Researcher: The target is a helix-turn-helix transcriptional regulator from Pseudomonas.

Target sequence: MISDNGTVLATVALKTTGRLKLWQLATAKRLMMENLDTGITVTEIAEACALTRSHFTRMFRETEQVPPQQWMREQRLRKSKELLEGSGMMLAEIALECGFCDQSHFCRTFVKAEGISPQAWQRQASF

Starting minibinder sequence: MSPEQIARAEAVVKRYEREVRRFGRAPRKYAKNLRYLLRLLKATPSPATGRQILRMMGRILEKVKAKIPPFARQAADLIRELEAIQ

Backbone model:
């Protein structure tokens, strides 16, 4: 009988029921984070995980509860908030640094997620 | 920016698009970013903002140089041309 390490075994079992293995999840997140500004295709990530695109997408959603593209979008927004709060960069520059196509795309995405503009966010966060 | 400076920046973007196609795995977003920055350059009346936009184009090409090693010499030449505009 395995001791209270049964939680570890249950975690391993959950990762084999249609979820990404630990190494696959780590690989996927590393690749997404390294390529937020340029973008990486889901196919490229899947290949690095030794999976087809469709298998990777399904298994990532099962593991992370969101599709890979949404996960990346959420990380881009998190990075943009850090830059808005601390960088002094132009909005156009922040947009490109975070992997948005342009400032308009960034602003629309930001408002949809946060409810206020990036400029309003800056004002509320610091003054 | 003068029309000549804008034409030189546009030539850099067009040269990038033409030359990078030989490396069919280049991220498409770099070309989109450079085209966006070129539109901003054409729209801004401010020389200071224009110089900032040229620096942003240079930063995009520095990322290209790092991410696409076989294209690195061409990327360096494009960066030098952008610097000559400033």
């Amino acid at each position: 009988m395995i001791s209270d390490n049964g939680t570890v075994l249950a975690t391993v079992a959950l990762k084999t029921t249609g979820r990404l293995k630990l190494w696959q999840l780590a690989t996927a997140k590393r690749l997404m984070m390294e390529n937020l500004d340029t973008g990486i295709t889901v196919t490229e990530i899947a290949e690095a995980c030794a999976l087809t695109r469709s298998h990777f997408t399904r298994m990532f959603r099962e593991t992370e509860q969101v599709p890979p593209q949404q996960w990346m979008r959420e990380q881009r927004l998190r990075k943009s908030k850090e830059l808005l709060e601390g960088s002094g960069m132009m909005l156009a520059e922040i947009a490109l640094e975070c992997g948005f196509c342009d400032q308009s795309h960034f602003c629309r995405t930001f408002v949809k997620a946060e409810g206020i503009s990036p400029q309003a966010w800056q004002r509320q966060a610091s003054f | 920016m003068s029309p000549e400076q804008i034409a030189r920046a546009e030539a850099v973007v067009k040269r990038y698009e033409r030359e990078v196609r030989r490396f069919g795995r280049a991220p498409r977003k770099y070309a989109k970013n450079l085209r966006y920055l070129l539109r901003l350059l054409k729209a801004t009346p401010s020389p200071a903002t224009g110089r900032q936009i040229l620096r942003m184009m240079g930063r995009i090409l520095e990322k290209v140089k790092a991410k696409i090693p076989p294209f690195a010499r061409q990327a360096a030449d494009l960066i030098r041309e952008l610097e000559a505009i400033q």

Modeller: Every structure and outcome here comes from computation rather than measurement.

Researcher: Could Y36→R cost the binder some of its grip on the target?

Modeller: Yes, the predicted grip loosens. On binder helix 2, Y36 lies against target A92, L96 and D102 and hydrogen-bonds to the backbone of Q103. Arginine trades these for packing and a backbone hydrogen bond at target C101. A broad ring probably covers this partly nonpolar patch better. The starting design remains the incumbent, our best so far.

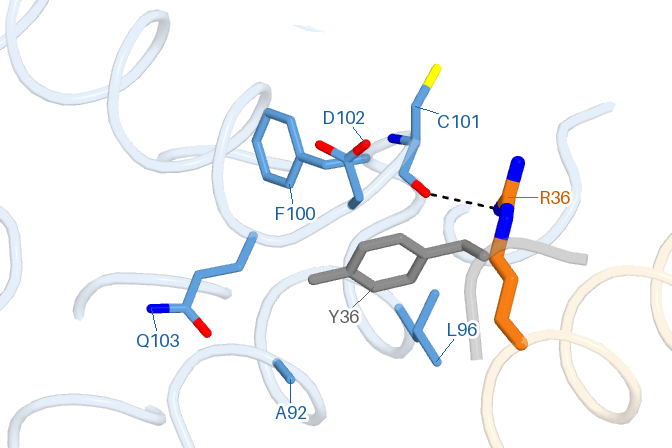
Y36→R near target A92, L96 and C101, with the old side chain gray, the new one orange and target residues blue. Throughout, dashed lines are the polar contacts of just the one model drawn; a bond that most other predictions lack is treated as absent in the text.

Researcher: Say we put M56→L into the binder. Gain, loss, or no real change in binding?

Modeller: A predicted loss. M56, on helix 3, rests against target A92 and E93. Leucine keeps only E93, and binder Y36 loses touch with target L96. The shorter, branched side chain may lack the necessary reach.

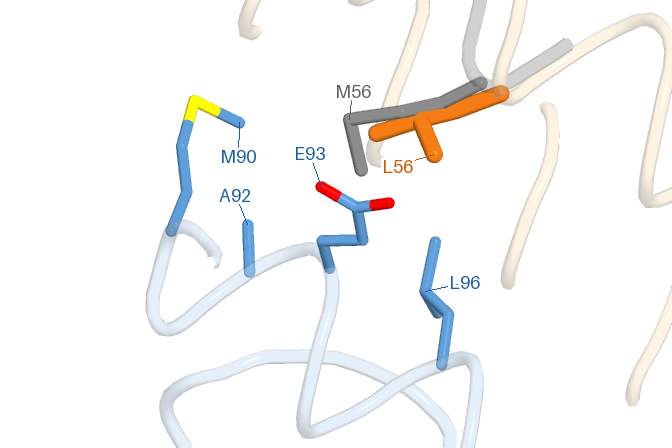
M56→L beside target M90, A92, E93 and L96.

Researcher: Can you tell me whether K32→Q damages the interface?

Modeller: No, it likely benefits modelled binding, so it joins the incumbent. Neither side chain at this helix 2 position steadily touches the target. Elsewhere, binder K29 no longer sits near the like charge of target R76, while binder K63 stops packing against target D37. Reduced repulsion is a plausible, indirect explanation.

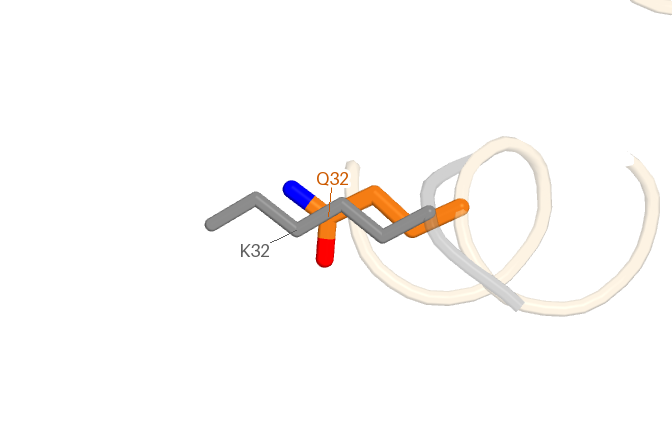
K32→Q, with no target residue close enough to draw.

Researcher: Is K67→I an upgrade?

Modeller: No, a predicted downgrade. K67, on helix 3, hydrogen-bonds to target N35. An isoleucine side chain cannot make that bond and only grazes target T38, which suggests this spot suits a polar group.

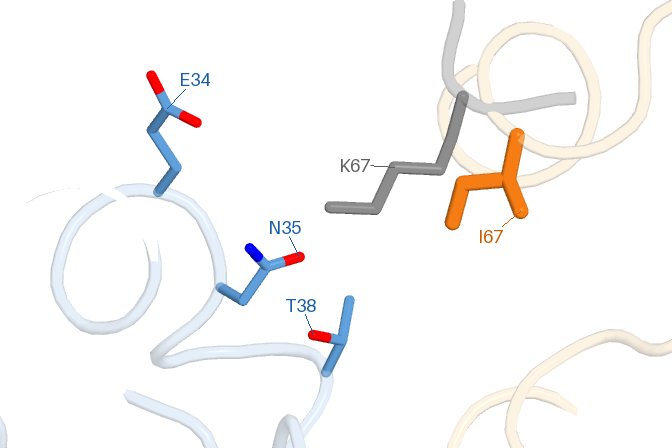
K67→I beside target E34, N35 and T38.

Researcher: What is the expected affinity change for R59→L?

Modeller: A large predicted decrease. R59, on helix 3, forms a salt bridge with target E93, whereas leucine makes no lasting contact. That acidic residue probably needs a long, positively charged partner.

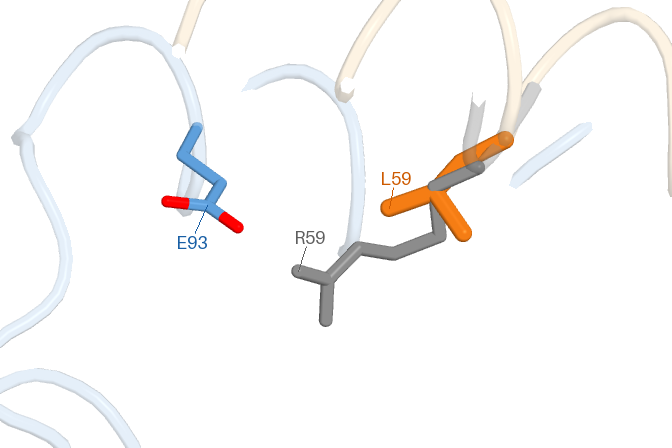
R59→L beside target E93.

Researcher: Could I68→S weaken the binder's grip?

Modeller: No, the predicted grip tightens, and the substitution is carried forward. This binder loop position has no steady target contact before or after. Binder K29 shifts its hydrogen bond from the backbone of target G99 to that of F100, but the contacts don't clearly explain the gain.

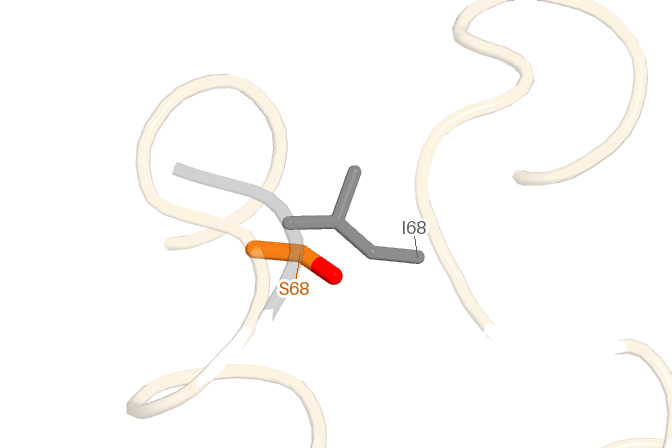
I68→S, with no target residue near enough to show.

Researcher: Say we make Y30→L. Gain, loss, or no real change?

Modeller: A computed loss. Y30, on helix 2, hydrogen-bonds to target D37 and leans on T38. Leucine keeps the packing but has no hydroxyl for the bond. Binder K29 also loses its contacts with target T38 and F100 and again sits near R76, which may add to the cost.

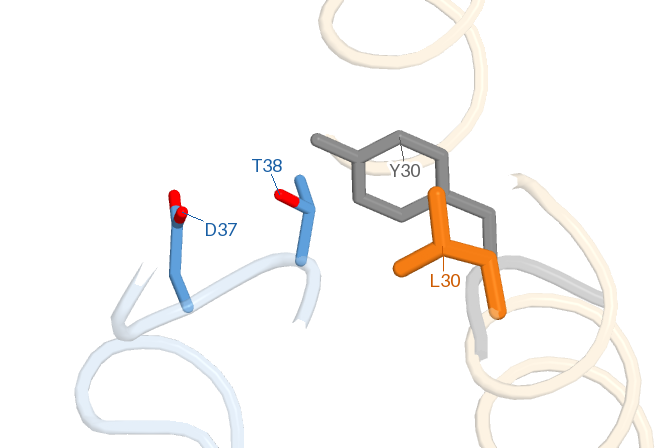
Y30→L beside target D37 and T38.

Researcher: Would R59→M damage the interface?

Modeller: Yes, binding is predicted to suffer badly. The salt bridge to target E93 gives way to a glancing touch, and binder M56 loses contact with target A92. Leucine and methionine both fare poorly here, so the missing charge is the likely cause.

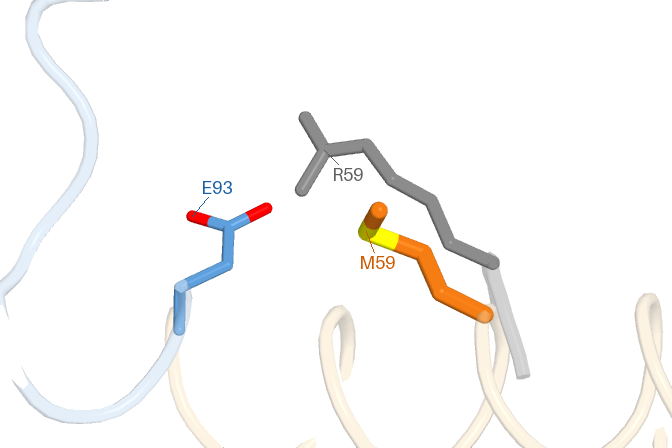
R59→M beside target E93.

Researcher: Is N33→G an upgrade?

Modeller: No, a large predicted downgrade. N33, on helix 2, nestles against target L96, which glycine hardly reaches. Binder K29 also loses its bond to the target's F100 backbone. Glycine probably leaves a gap, and may make the helix less stable.

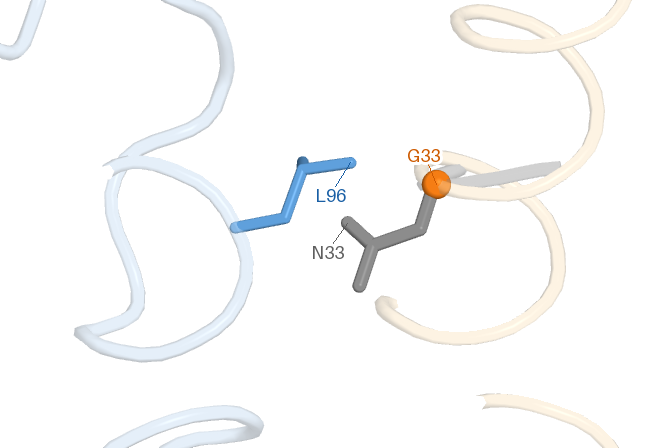
N33→G beside target L96.

Researcher: What affinity change is expected for N33→Q?

Modeller: A large computed decrease. Glutamine retains the contact with target L96 and adds a hydrogen bond to the F100 backbone, while binder K29 switches its bond to target G99 and approaches R76. These contacts don't explain so large a drop. Taken with glycine, it suggests a site that fits asparagine's size closely.

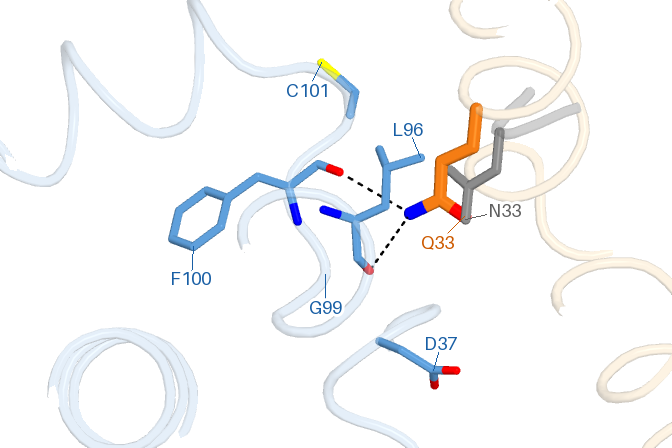
N33→Q near target L96, G99 and F100.

Researcher: Could M56→K cost the binder some grip?

Modeller: Yes, the predicted grip loosens sharply. Methionine lies against target A92 and E93, but the lysine variant cannot be placed reliably on the target, so its contacts are unknown. Despite the acidic neighbour, a charge may be hard to accommodate where methionine packs.

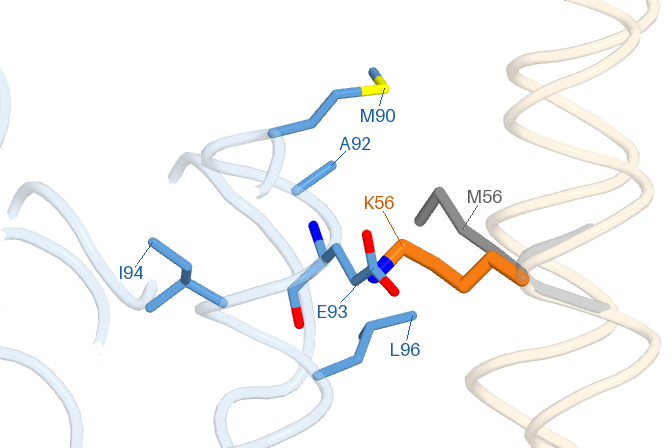
M56→K, with the variant laid onto the earlier design's pose, near target M90, A92 and E93.

Researcher: Say we introduce Y36→H. Gain, loss, or no real change?

Modeller: A large predicted loss. Tyrosine engages target A92, L96, D102 and Q103, while the histidine variant yields no trustworthy arrangement to compare. Its smaller, more polar ring may be unable to span that patch.

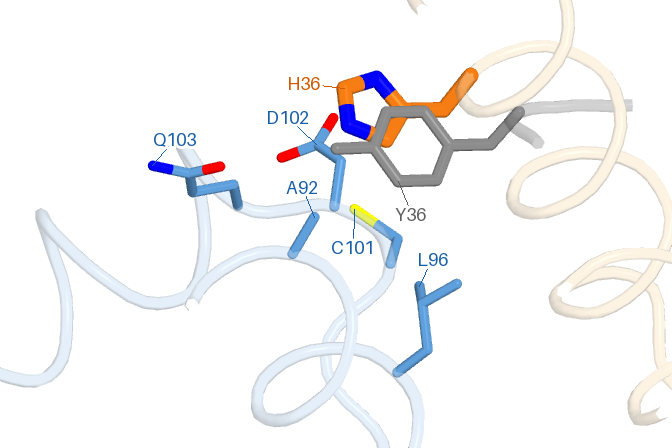
Y36→H near target A92, L96, D102 and Q103.

Researcher: Can you tell me whether R22→G harms the interface?

Modeller: No, binding is expected to benefit, and this becomes the incumbent. Neither residue at this loop position holds a target contact. However, binder R25 gains a salt bridge with target E44, and binder A26 and Y30 gain packing against target T38 and D37, respectively. Binder P27 loses target T38, and binder K29 its bond to target F100. Glycine's flexibility may let the start of helix 2 settle more favorably.

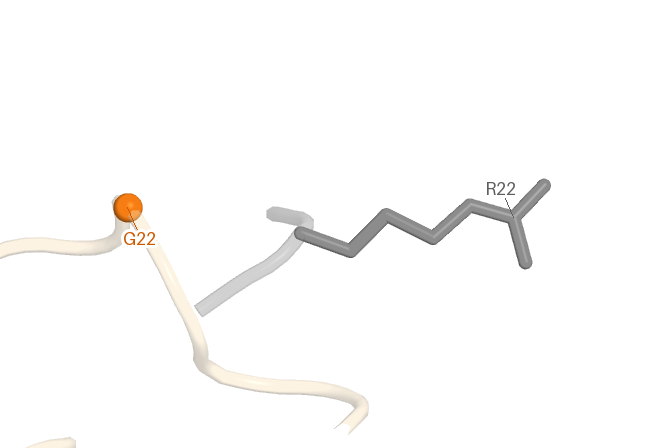
R22→G, with the old binder laid onto the new pose and no target residue close enough to draw.

Researcher: On this new incumbent, is Y36→H an upgrade?

Modeller: No, again a large predicted downgrade. In this trial histidine keeps target L96 but loses tyrosine's packing against A92 and D102 and its bond to the Q103 backbone. That supports the idea that the smaller ring covers too little.

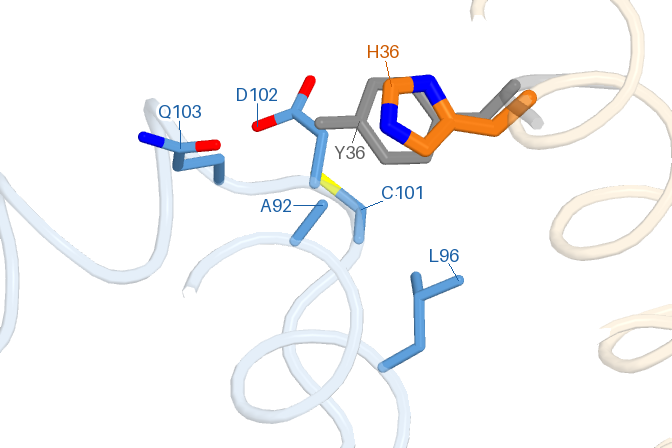
Y36→H beside target A92, L96, D102 and Q103.

Researcher: What is the expected affinity change for R25→L?

Modeller: A predicted decrease. On helix 2, R25 forms a salt bridge with target E44, hydrogen-bonds to T38 and the G39 backbone, and lies along G39 and I40. Leucine merely brushes T38 and G39, presumably because it lacks arginine's reach and charged tip.

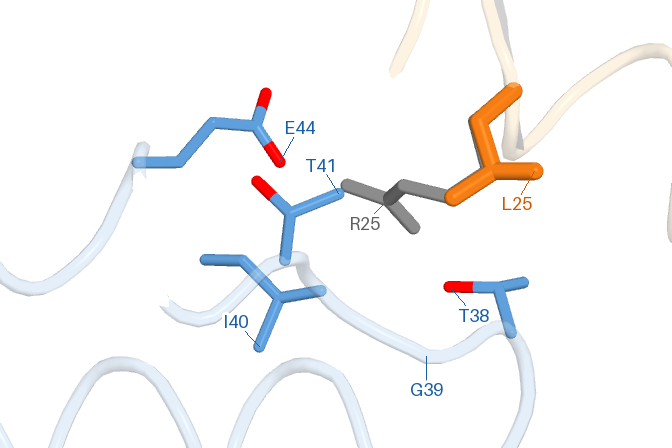
R25→L near target T38, G39, I40 and E44.

Researcher: Could L40→H loosen the binder's grip?

Modeller: Yes, the modelled grip loosens greatly. Binder L40, on helix 2, only skims target A92, and histidine makes no steady contact. So small a change doesn't explain the drop, though leucine might support the binder's own packing.

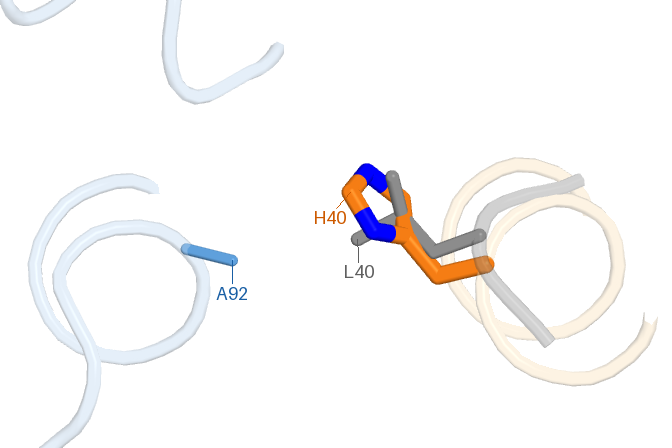
L40→H beside target A92.

Researcher: Which design ranks highest overall?

Modeller: The one carrying K32→Q, I68→S and R22→G, which is predicted to bind far better than the start, with a confidently modelled interface.

Its sequence: MSPEQIARAEAVVKRYEREVRGFGRAPRKYAQNLRYLLRLLKATPSPATGRQILRMMGRILEKVKAKSPPFARQAADLIRELEAIQ

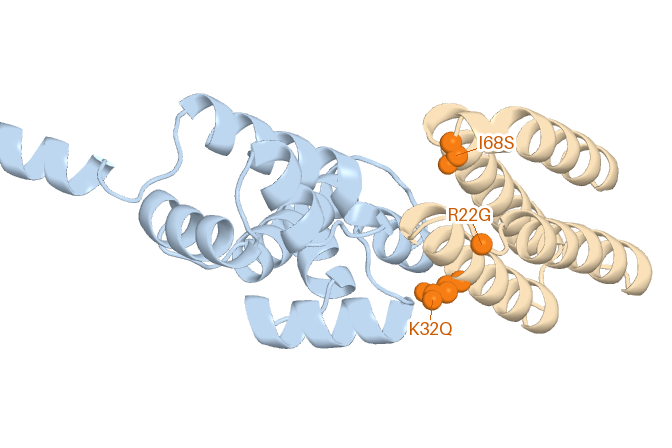
The whole final complex, with the target pale blue, the binder pale orange and side chains that differ from the start as orange spheres.

Researcher: What does this target want from a binder?

Modeller: The predictions favor close packing around target A92 and L96, supplied by the binder's tyrosine at 36, compact asparagine at 33 and flexible, uncharged methionine at 56, with leucine retained at 40. They favor long, positive side chains opposite the acidic residues: binder R59 for target E93 and binder R25 for target E44. Binder K63 likewise pairs with target D37 and E97, though no trial tests it. Hydrogen-bond donors suit binder positions 30 and 67, where tyrosine reaches target D37 and lysine reaches target E34 or N35.

The predicted gains all come from positions without steady target contacts, so those are worth varying. At the interface itself, the predictions argue against swapping charged or hydrogen-bonding partners for nonpolar side chains, resizing binder N33, shrinking the ring of binder Y36, or putting a positive charge at binder position 36 or 56.